Side-chain substitutions in an antibody Fv modelled against an Ogr/Delta-type zinc finger protein

A surface rich in arginine and lysine poses a particular problem for a binder: charged groups that are comfortable in water must be compensated when they are covered. The site considered here, on a zinc finger Ogr/Delta-type domain-containing protein from Pseudomonadaceae, mixes such side chains with exposed backbone and a few hydrophobic groups, spread over strands and loops. All structures and binding outcomes described below come from computational prediction, and none has been measured.

Target sequence: MRIKCTSCGHKGRIGSREEVTTQYVKLYCQCLDAGCGHTWVANLVYSHTLRESARKVGTLESELFDRLRVMPIEQQQEILASLGKQASA

Starting Fv: VH: QVQLVQSGAEVKKPGSSVKVSCKASGYTFTGDYIDWVRQAPGQGLEWMGNIEPGNGDADYNQRFKGRVTITADESTSTAYMELSSLRSEDTAVYYCARSPLIGSDYFDIWGQGTLVTVSS VL: DIVMTQTPLSLSVTPGQPASISCRSSQSLYVPHNNTFLHWYLQKPGQSPQLLIYEVSNRASGVPDRFSGSGSGTDFTLKISRVEAEDVGVYYCMQDVSYPPTFGQGTKLEIK

Modelled complex:
């Protein structure tokens, strides 16, 4: 994969990459022209969604909290007490 | 299985052209470069150029002074190298090789080689 | 073009003994934040070249651990800890730091 050198306009390459997160990747680039010698860092970043993913994402935590919220407060406290030693009022 | 399979040996006259094919299999053809390297009898290796098959972008060794053209056909997963205005010193084995699209251009898979003989 | 110079050009080794091949570049192959793009190939008699070592010291898939690479800047070395009969052939170093990529002239390894 070639990219244009920001200094001289000649073709450059991505020599290595560093994934900081799934939405932010550092690209360590170099010019392929021996006479230029430019090296630089480019960032590949997530911008925004054009179409939402069709993949359904449900978390056990989210579903558990939804069920807890609709319970009477006494029942919520009983469940929390049986899961641990902490109870809140 | 990743393979690069080249076309068969050719005998050519000076001044003519040769086109060598390199058919890729066992991997995503557009995911890597195809490079061309030649070796004259009893000699070392000389890089000729490469192509990014997905967009047709090619780079050439200027030593060949525009006599080399490298192309790729995605539909057949085949790359081609054409060398024109052949001279007797173009007699060599021509190899295709795969290199990574990102990072360094090391050649991890090579074709079997194609002998091109230029004689009158 | 970057000139790659190999020494020796020919090497005759008794089986079981170590071998060492030097590769020197006409200019530094260092690139900030990138690995050094110096590679080694072996061409066995009658065969296509095969990748041995990429980026100075990484062995290619299937390459025995008796092969190792090292070096930096302008000076690089391929070592074989114990030469075997199957190691005969011509060894080439190659740089791809700048275009065109260039090869050393080759080192022929023979069994004594």
């Amino acid at each position: 994969m070639r990219i244009k050198c920001t200094s001289c306009g000649h073709k450059g390459r991505i020599g290595s990459r560093e994934e900081v997160t799934t939405q932010y990747v550092k690209l360590y680039c170099q010019c392929l022209d021996a006479g230029c010698g430019h090296t630089w860092v480019a960032n590949l970043v997530y911008s925004h969604t054009l179409r939402e993913s069709a993949r359904k994402v449900g978390t056990l935590e989210s579903e558990l909290f939804d069920r807890l919220r609709v319970m009477p407060i006494e029942q919520q406290q009983e469940i929390l007490a049986s899961l641990g030693k902490q109870a809140s009022a | 299985q990743v393979q690069l399979v080249q076309s068969g040996a050719e005998v050519k006259k000076p001044g003519s052209s040769v086109k060598v094919s390199c058919k890729a299999s066992g991997y995503t053809f557009t995911g890597d470069y195809i490079d061309w390297v030649r070796q004259a009898p009893g000699q070392g290796l000389e890089w000729m150029g490469n192509i990014e098959p997905g967009n047709g972008d090619a780079d050439y060794n200027q030593r060949f002074k525009g006599r080399v053209t490298i192309t790729a056909d995605e539909s057949t997963s085949t790359a081609y190298m054409e060398l024109s205005s052949l001279r007797s010193e173009d007699t060599a084995v021509y190899y295709c090789a795969r290199s990574p699209l990102i990072g360094s251009d090391y050649f991890d898979i090579w074709g079997q080689g194609t002998l091109v003989t230029v004689s009158s | 073009d970057i000139v790659m110079t190999q020494t020796p050009l020919s090497l005759s080794v008794t089986p079981g003994q170590p071998a060492s091949i030097s590769c020197r570049s006409s200019q530094s192959l260092y690139v900030p934040h990138n690995n050094t793009f110096l590679h080694w190939y072996l061409q066995k008699p009658g065969q296509s070249p095969q990748l041995l070592i990429y980026e100075v010291s990484n062995r290619a898939s299937g390459v025995p651990d008796r092969f190792s690479g090292s070096g930096s800047g302008t000076d690089f070395t391929l070592k074989i800890s114990r030469v075997e009969a199957e190691d005969v052939g011509v060894y080439y170093c190659m740089q791809d730091v700048s275009y065109p990529p260039t090869f050393g002239q080759g080192t022929k390894l023979e069994i004594k």

Numbering is sequential along each chain and follows no antibody scheme. Binder residues are marked VH or VL, and unmarked residues belong to the target. Each variant is compared with the working design, the best one up to that point.

In the starting model, VH Asp57, VH Asp59, VH Asp105 and VL Asp96 form salt bridges with a basic set of target residues comprising Arg2, Lys11 and Arg13. The CDR-H3 backbone hydrogen-bonds to that of Met1 and Ile14. CDR-L1 lies against Gly15, Ser16, Tyr28 and Gln30, while CDR-L3 extends to Leu32 and Ala34.

1. When VH Asp57Glu and VL His33Asp are introduced into the starting design, predicted binding declines. Originally, VH Asp57 in CDR-H2 pairs with Lys11, while VL His33 in CDR-L1 rests against Tyr28 and bonds to Ser16 through its backbone. The variant yields no reliable pose, so its contacts are unknown. Lengthening one acid or replacing a ring with another acid could each be responsible, and neither substitution is kept.

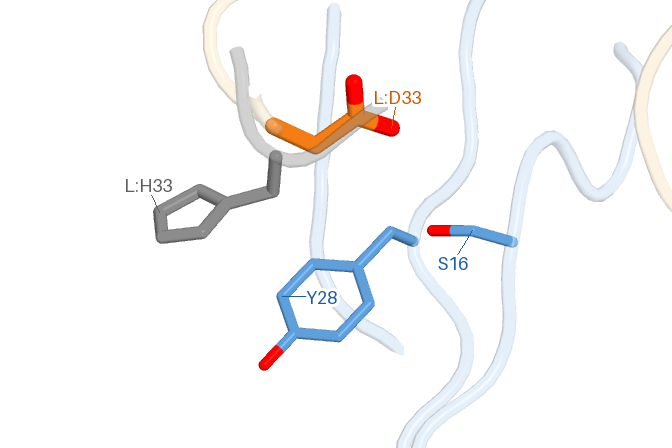
VL His33Asp beside target Ser16 and Tyr28, with the old side chain in gray, the new one in orange and target residues in blue. Only one of the repeated predictions is pictured each time, with dashes for its possible hydrogen bonds; some don't hold up in repeat predictions, and the text doesn't count them.

2. The VL Asp96Ser change is about neutral for predicted binding. This CDR-L3 position loses its salt bridge to Arg13 but keeps its backbone hydrogen bond to that residue, and the backbone of VL Val97 gains a similar bond. Backbone contacts may therefore satisfy the arginine well enough without this charge. The starting design remains the working design.

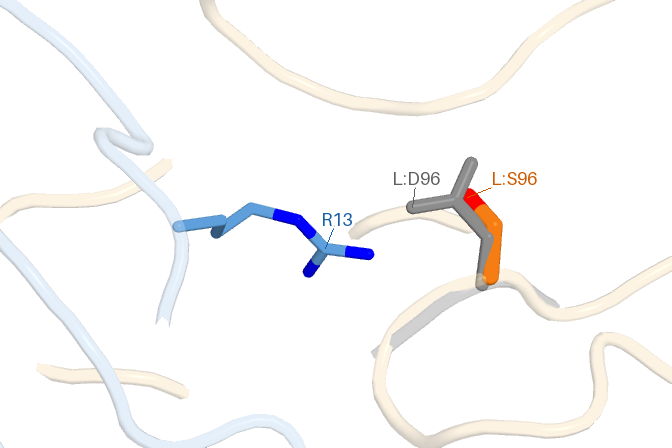
VL Asp96Ser with target Arg13.

3. With VH Leu101Val and VL Val31Leu, modelled binding is essentially unaffected. VH Val101 in CDR-H3 preserves the main-chain hydrogen bond with Met1 and adds packing against it, and VL Leu31 touches Gln30 as the valine did. These aliphatic exchanges appear tolerated as a pair, but they are not carried forward.

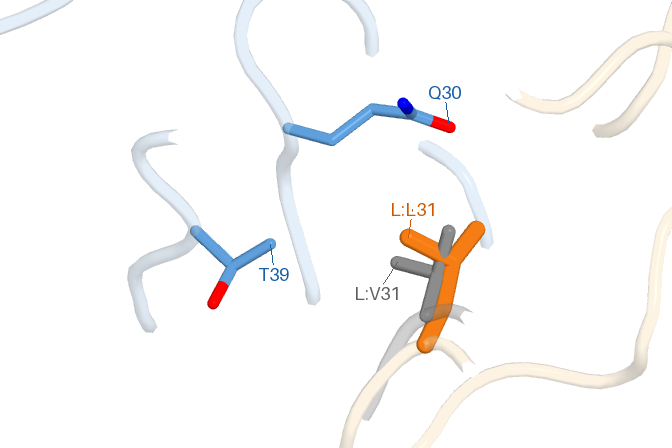
VL Val31Leu with target Gln30 and Thr39.

4. This variant carries VL His33Val alone, and its predicted affinity is lower. Histidine offers Tyr28 a flat ring, which a short, branched valine cannot supply. That loss is a plausible cause, although the complex is too uncertain for new contacts to be assigned. The working design is unchanged.

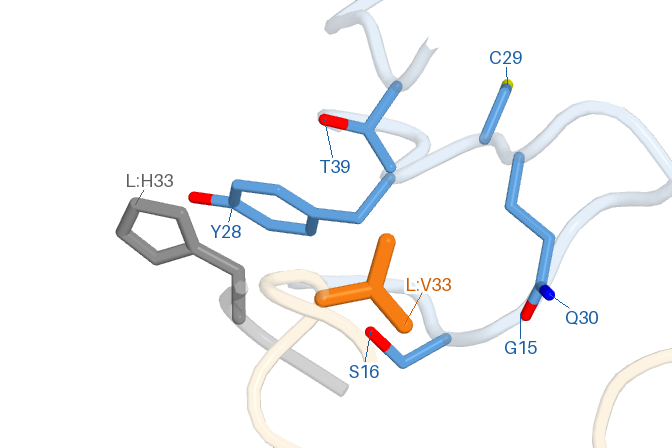
VL His33Val with target Gly15, Ser16, Tyr28, Cys29, Gln30 and Thr39.

5. When VH Ile102Glu is introduced, predicted binding to the target improves. The isoleucine in CDR-H3 lies against Ile14. Glutamate retains that contact and also forms a salt bridge with Arg17. Its methylene groups can stand in for some of the hydrophobic surface while its carboxylate reaches a basic residue not previously engaged, which probably explains the gain. This variant becomes the working design.

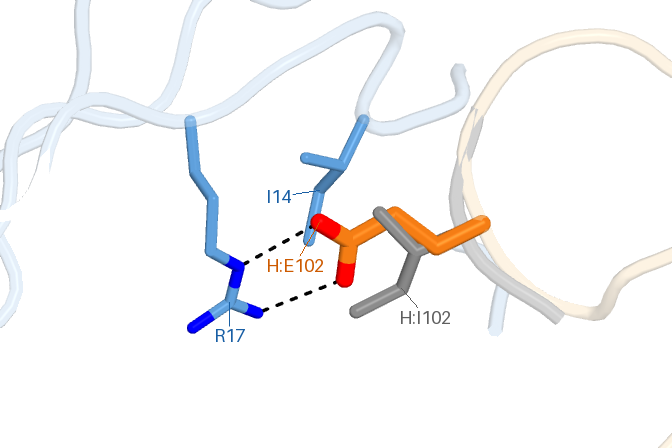
VH Ile102Glu with target Ile14 and Arg17.

6. The combination of VH Tyr33Trp and VL Asp96Thr is roughly neutral for computed binding. In CDR-H1, tryptophan still lies against Arg2 but lacks the tyrosine's hydrogen bonds to Arg2 and the Met1 backbone. VL Thr96, like serine, keeps only the backbone bond to Arg13. The bond from VH Leu101 to Met1 and the packing of VH Glu102 against Ile14 also disappear. The contacts do not explain why these losses cost so little, and the pair is not retained.

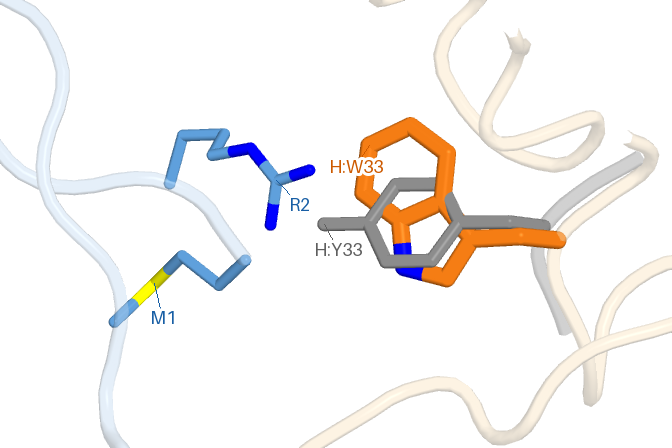
VH Tyr33Trp with target Met1 and Arg2.

7. With VL His33Val, now in the presence of VH Glu102, predicted binding suffers. Valine keeps the backbone bond to Ser16 and touches Gly15, Cys29 and Thr39 as well as Tyr28. Nearby, VL Pro32 meets Thr39 and VL Phe37 meets Gln30. However, VL Asn34 loses its contact with Gly15 and its hydrogen bonds to Ser16. The loop seems to resettle around the smaller residue, gaining packing at the expense of more valuable polar contacts. The substitution is dropped.

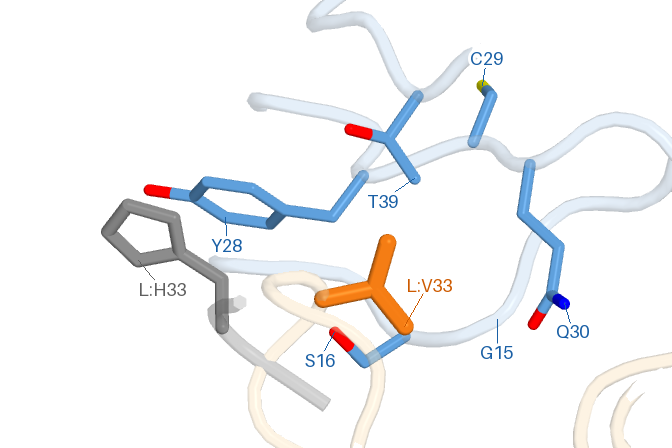
VL His33Val among target Gly15, Ser16, Tyr28, Cys29, Gln30 and Thr39.

8. The next variant pairs VH Glu52Tyr with VL His33Tyr, and expected affinity falls. VH Glu52 in CDR-H2 only grazes Met1 and Arg2, and its replacement makes no consistent target contact. VL Tyr33 reproduces the histidine's contacts with Ser16 and Tyr28, while VH Glu102 loses its packing against Ile14. These modest differences do not identify which substitution is at fault, and both are left behind.

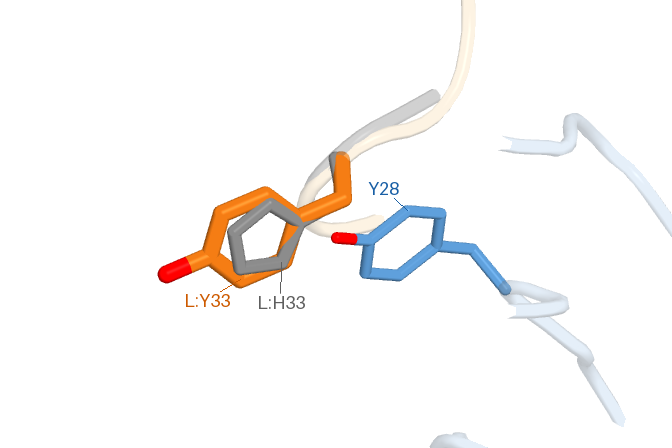
VL His33Tyr with target Tyr28.

9. When VH Ser104Thr enters the working design, modelled binding declines. Either residue makes only marginal contact with Arg13, but with threonine present, VH Glu102 no longer rests against Ile14. The effect may be indirect, with the β-branched side chain altering the shape of CDR-H3. Serine is kept.

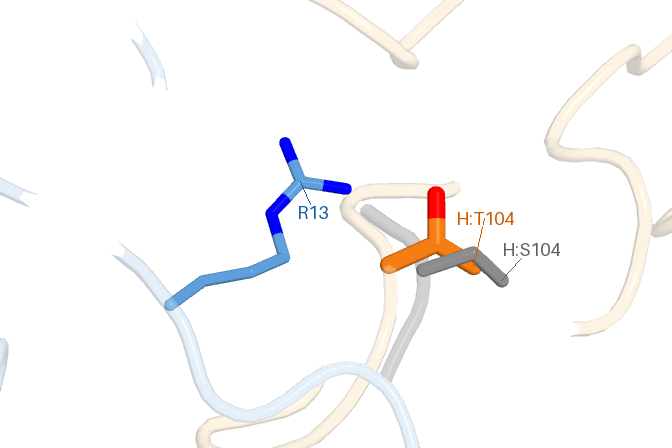
VH Ser104Thr with target Arg13.

10. The VL Asp96Gln change hurts predicted binding. Glutamine keeps the backbone bond to Arg13 and forfeits the salt bridge. Elsewhere, VH Ala58 loses its backbone bond to Lys11, VH Asp59 its salt bridge with Arg2, and VH Glu102 its contact with Ile14. Since the serine and threonine variants lose the same charge without a clear penalty, the likelier cause is that the longer side chain shifts how the Fv sits. Aspartate stays.

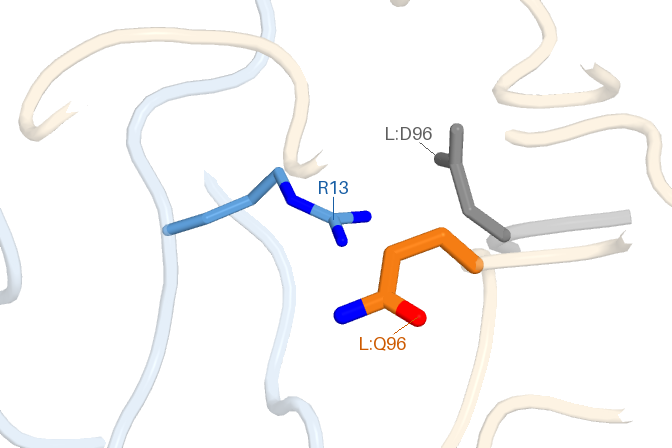
VL Asp96Gln with target Arg13.

11. With VL Ser98Asp and VL Tyr99Phe together, computed binding suffers. In the working design, VL Ser98 touches Ala34, and VL Tyr99 hydrogen-bonds to Arg2 while engaging Leu32 through both packing and backbone pairing. No dependable pose emerges for the variant. Removing the tyrosine hydroxyl could sacrifice the Arg2 bond, and a carboxylate may be poorly suited to the nonpolar Ala34, but the effects cannot be separated. Neither substitution is adopted.

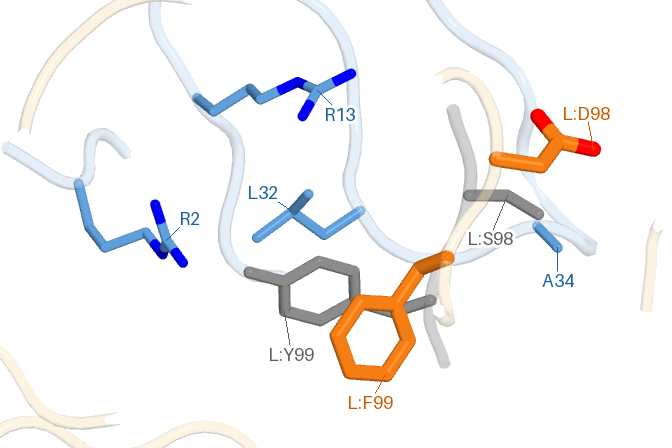
VL Ser98Asp and VL Tyr99Phe with target Arg2, Arg13, Leu32 and Ala34.

12. This variant combines VH Gly103Tyr with VL Ser98Tyr, and predicted affinity rises. VH Tyr103 exchanges the glycine's main-chain bond with Ile14 for a backbone bond to Arg13, and lies along the strand from Ile14 to Arg17. VL Tyr98 covers Leu32 in addition to Ala34. Meanwhile, VH Glu102 loses both Ile14 and Arg17, and VH Asp59 loses its salt bridge with Arg2. The added aromatic packing presumably outweighs these losses, though neither tyrosine can be credited alone. Both enter the working design.

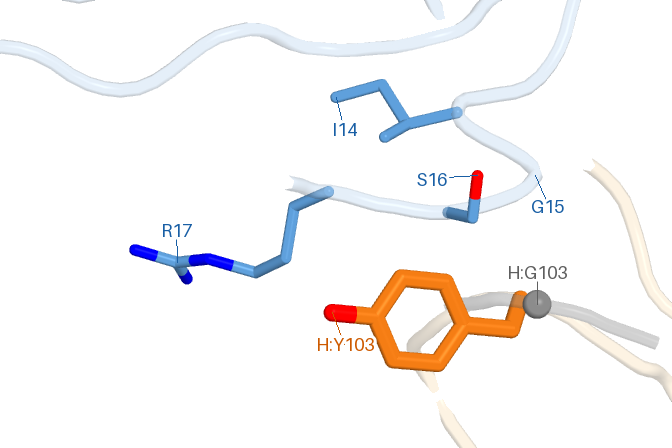
VH Gly103Tyr with target Ile14, Gly15, Ser16 and Arg17.

13. When VH Asp57Leu and VL Tyr98Gln are introduced, predicted binding declines sharply. Leucine cannot replace the salt bridge to Lys11 and finds no stable contact, while VL Gln98 reaches Ala34 but not Leu32. VH Asp59 also stops packing against Lys11, and hydrogen bonds from VH Tyr33 to Met1 and from VH Tyr103 to Arg13 are lost. New bonds from VL Asn34 to Gln30 and from VL Asn35 to Gly15 evidently do not compensate. Weakening separate parts of the interface at once may account for the size of the drop, and the working design stands.

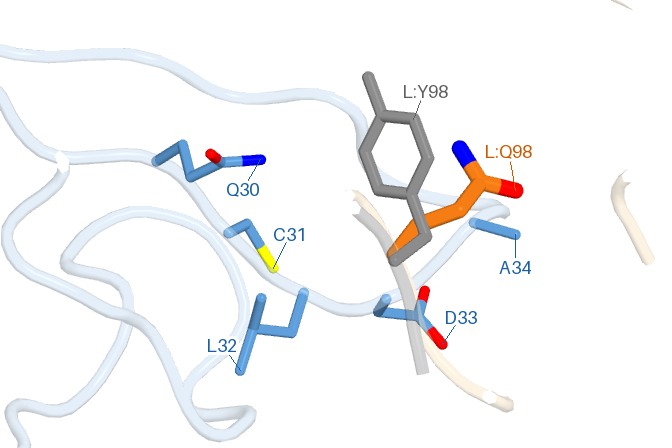
VL Tyr98Gln with the target segment from Gln30 to Ala34.

14. The pairing of VL His33Tyr and VL Phe37Tyr hurts modelled binding. VL Tyr33 retains the contacts with Ser16 and Tyr28. VL Tyr37 still lies against Arg13 and Gly15 and adds a hydrogen bond to the Gly15 backbone. In CDR-H3, VH Glu102 regains Arg17, while VH Tyr103 loses Ile14. The contacts offer no clear explanation, although partly buried hydroxyl groups can cost more in desolvation than they return. The pair is set aside.

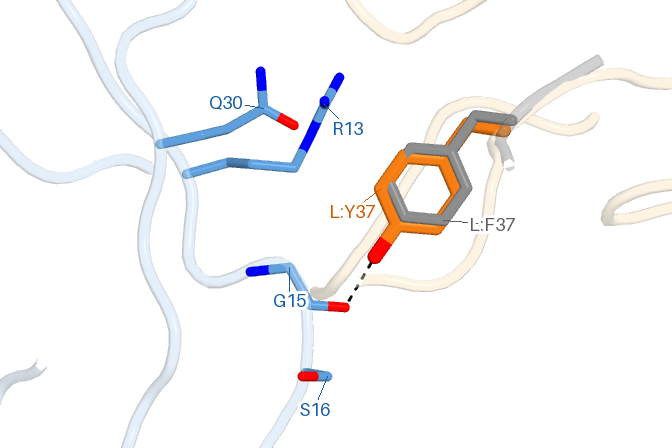
VL Phe37Tyr with target Arg13, Gly15, Ser16 and Gln30.

15. With VH Asp105Trp and VL Tyr98Leu, binding is predicted to suffer. Tryptophan replaces a CDR-H3 salt bridge to Arg2 with packing against Arg13 and Leu32, whereas VL Leu98 preserves contact with Leu32 and Ala34. VH Tyr33 and VH Leu101 both lose their hydrogen bonds to the Met1 backbone. This suggests a loosened hold on the target's N-terminus, but a contribution from the leucine cannot be excluded. Neither substitution is kept.

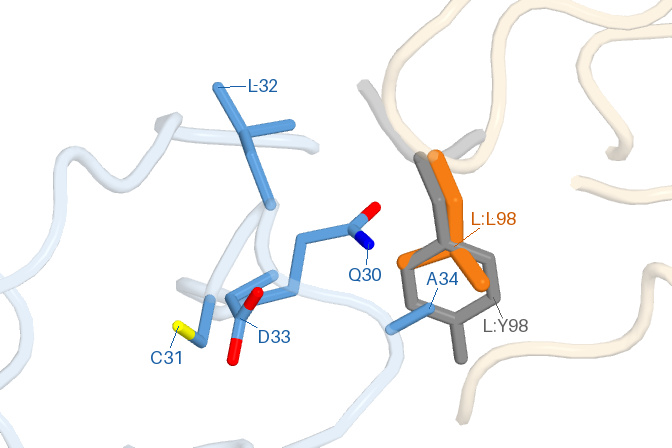
VL Tyr98Leu with the target segment from Gln30 to Ala34.

16. This variant carries VH Tyr103Gly and VL His33Phe, and computed affinity improves. The restored glycine gives up the tyrosine's packing, keeps the backbone bond to Arg13 and recovers the main-chain bond with Ile14. VH Glu102 again engages Ile14 and Arg17, and VH Asp105 gains a salt bridge to Arg13, although VL Tyr98 loses Leu32. VL Phe33 maintains the histidine's contacts while presenting a less polar ring to Tyr28. A better-seated CDR-H3, the new ring or both may be responsible, and both substitutions are carried forward.

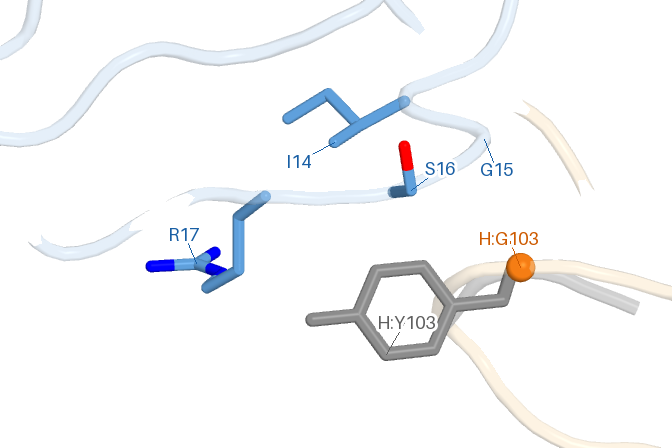
VH Tyr103Gly with target Ile14, Gly15, Ser16 and Arg17.

Variant 16 is the best of the series and differs from the start by VH Ile102Glu, VL His33Phe and VL Ser98Tyr. Its predicted binding is far better than that of the starting Fv, and its interface is modelled with moderate confidence.

Final Fv: VH: QVQLVQSGAEVKKPGSSVKVSCKASGYTFTGDYIDWVRQAPGQGLEWMGNIEPGNGDADYNQRFKGRVTITADESTSTAYMELSSLRSEDTAVYYCARSPLEGSDYFDIWGQGTLVTVSS VL: DIVMTQTPLSLSVTPGQPASISCRSSQSLYVPFNNTFLHWYLQKPGQSPQLLIYEVSNRASGVPDRFSGSGSGTDFTLKISRVEAEDVGVYYCMQDVYYPPTFGQGTKLEIK

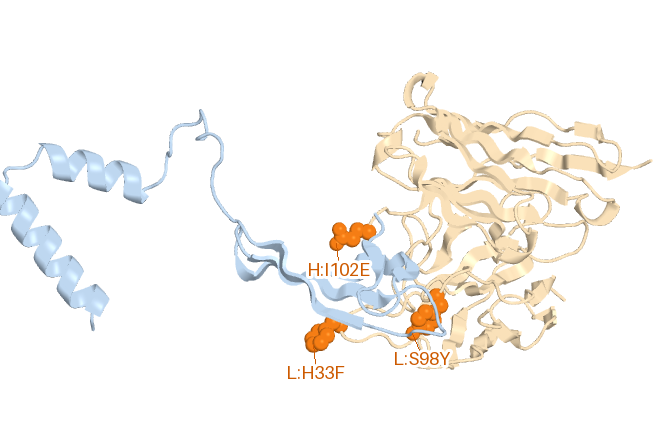
The final complex, with the target in pale blue, the binder in pale orange and side chains that differ from the start as orange spheres.

Overall, the predictions favor an acidic VH surface facing the target's basic residues: VH Asp57 and VH Asp59 at Lys11, VH Asp105 at Arg2 and Arg13, and VH Glu102 at Arg17. Only the last is supported by a substitution made alone. VH Tyr33 and VL Tyr99 add hydrogen bonds to Arg2, and backbone pairing ties VH Leu101 to Met1, VH Gly103 to Ile14 and VL Tyr99 to Leu32. Glycine at VH 103 accompanies the best result, although tyrosine is also accommodated.

On VL, the predictions favor aromatic side chains, with VL Phe33 against Tyr28, VL Phe37 against Arg13 and Gly15, and VL Tyr98 against Asp33 and Ala34. VL 96 appears to need a short polar side chain more than a charge. The models argue most directly against valine at VL 33, glutamine at VL 96 and threonine at VH 104. On the weaker evidence of paired substitutions, they also disfavor tyrosine at VL 33, aspartate at VL 33 or VL 98, and hydrophobic replacements for the acids at VH 57 and VH 105.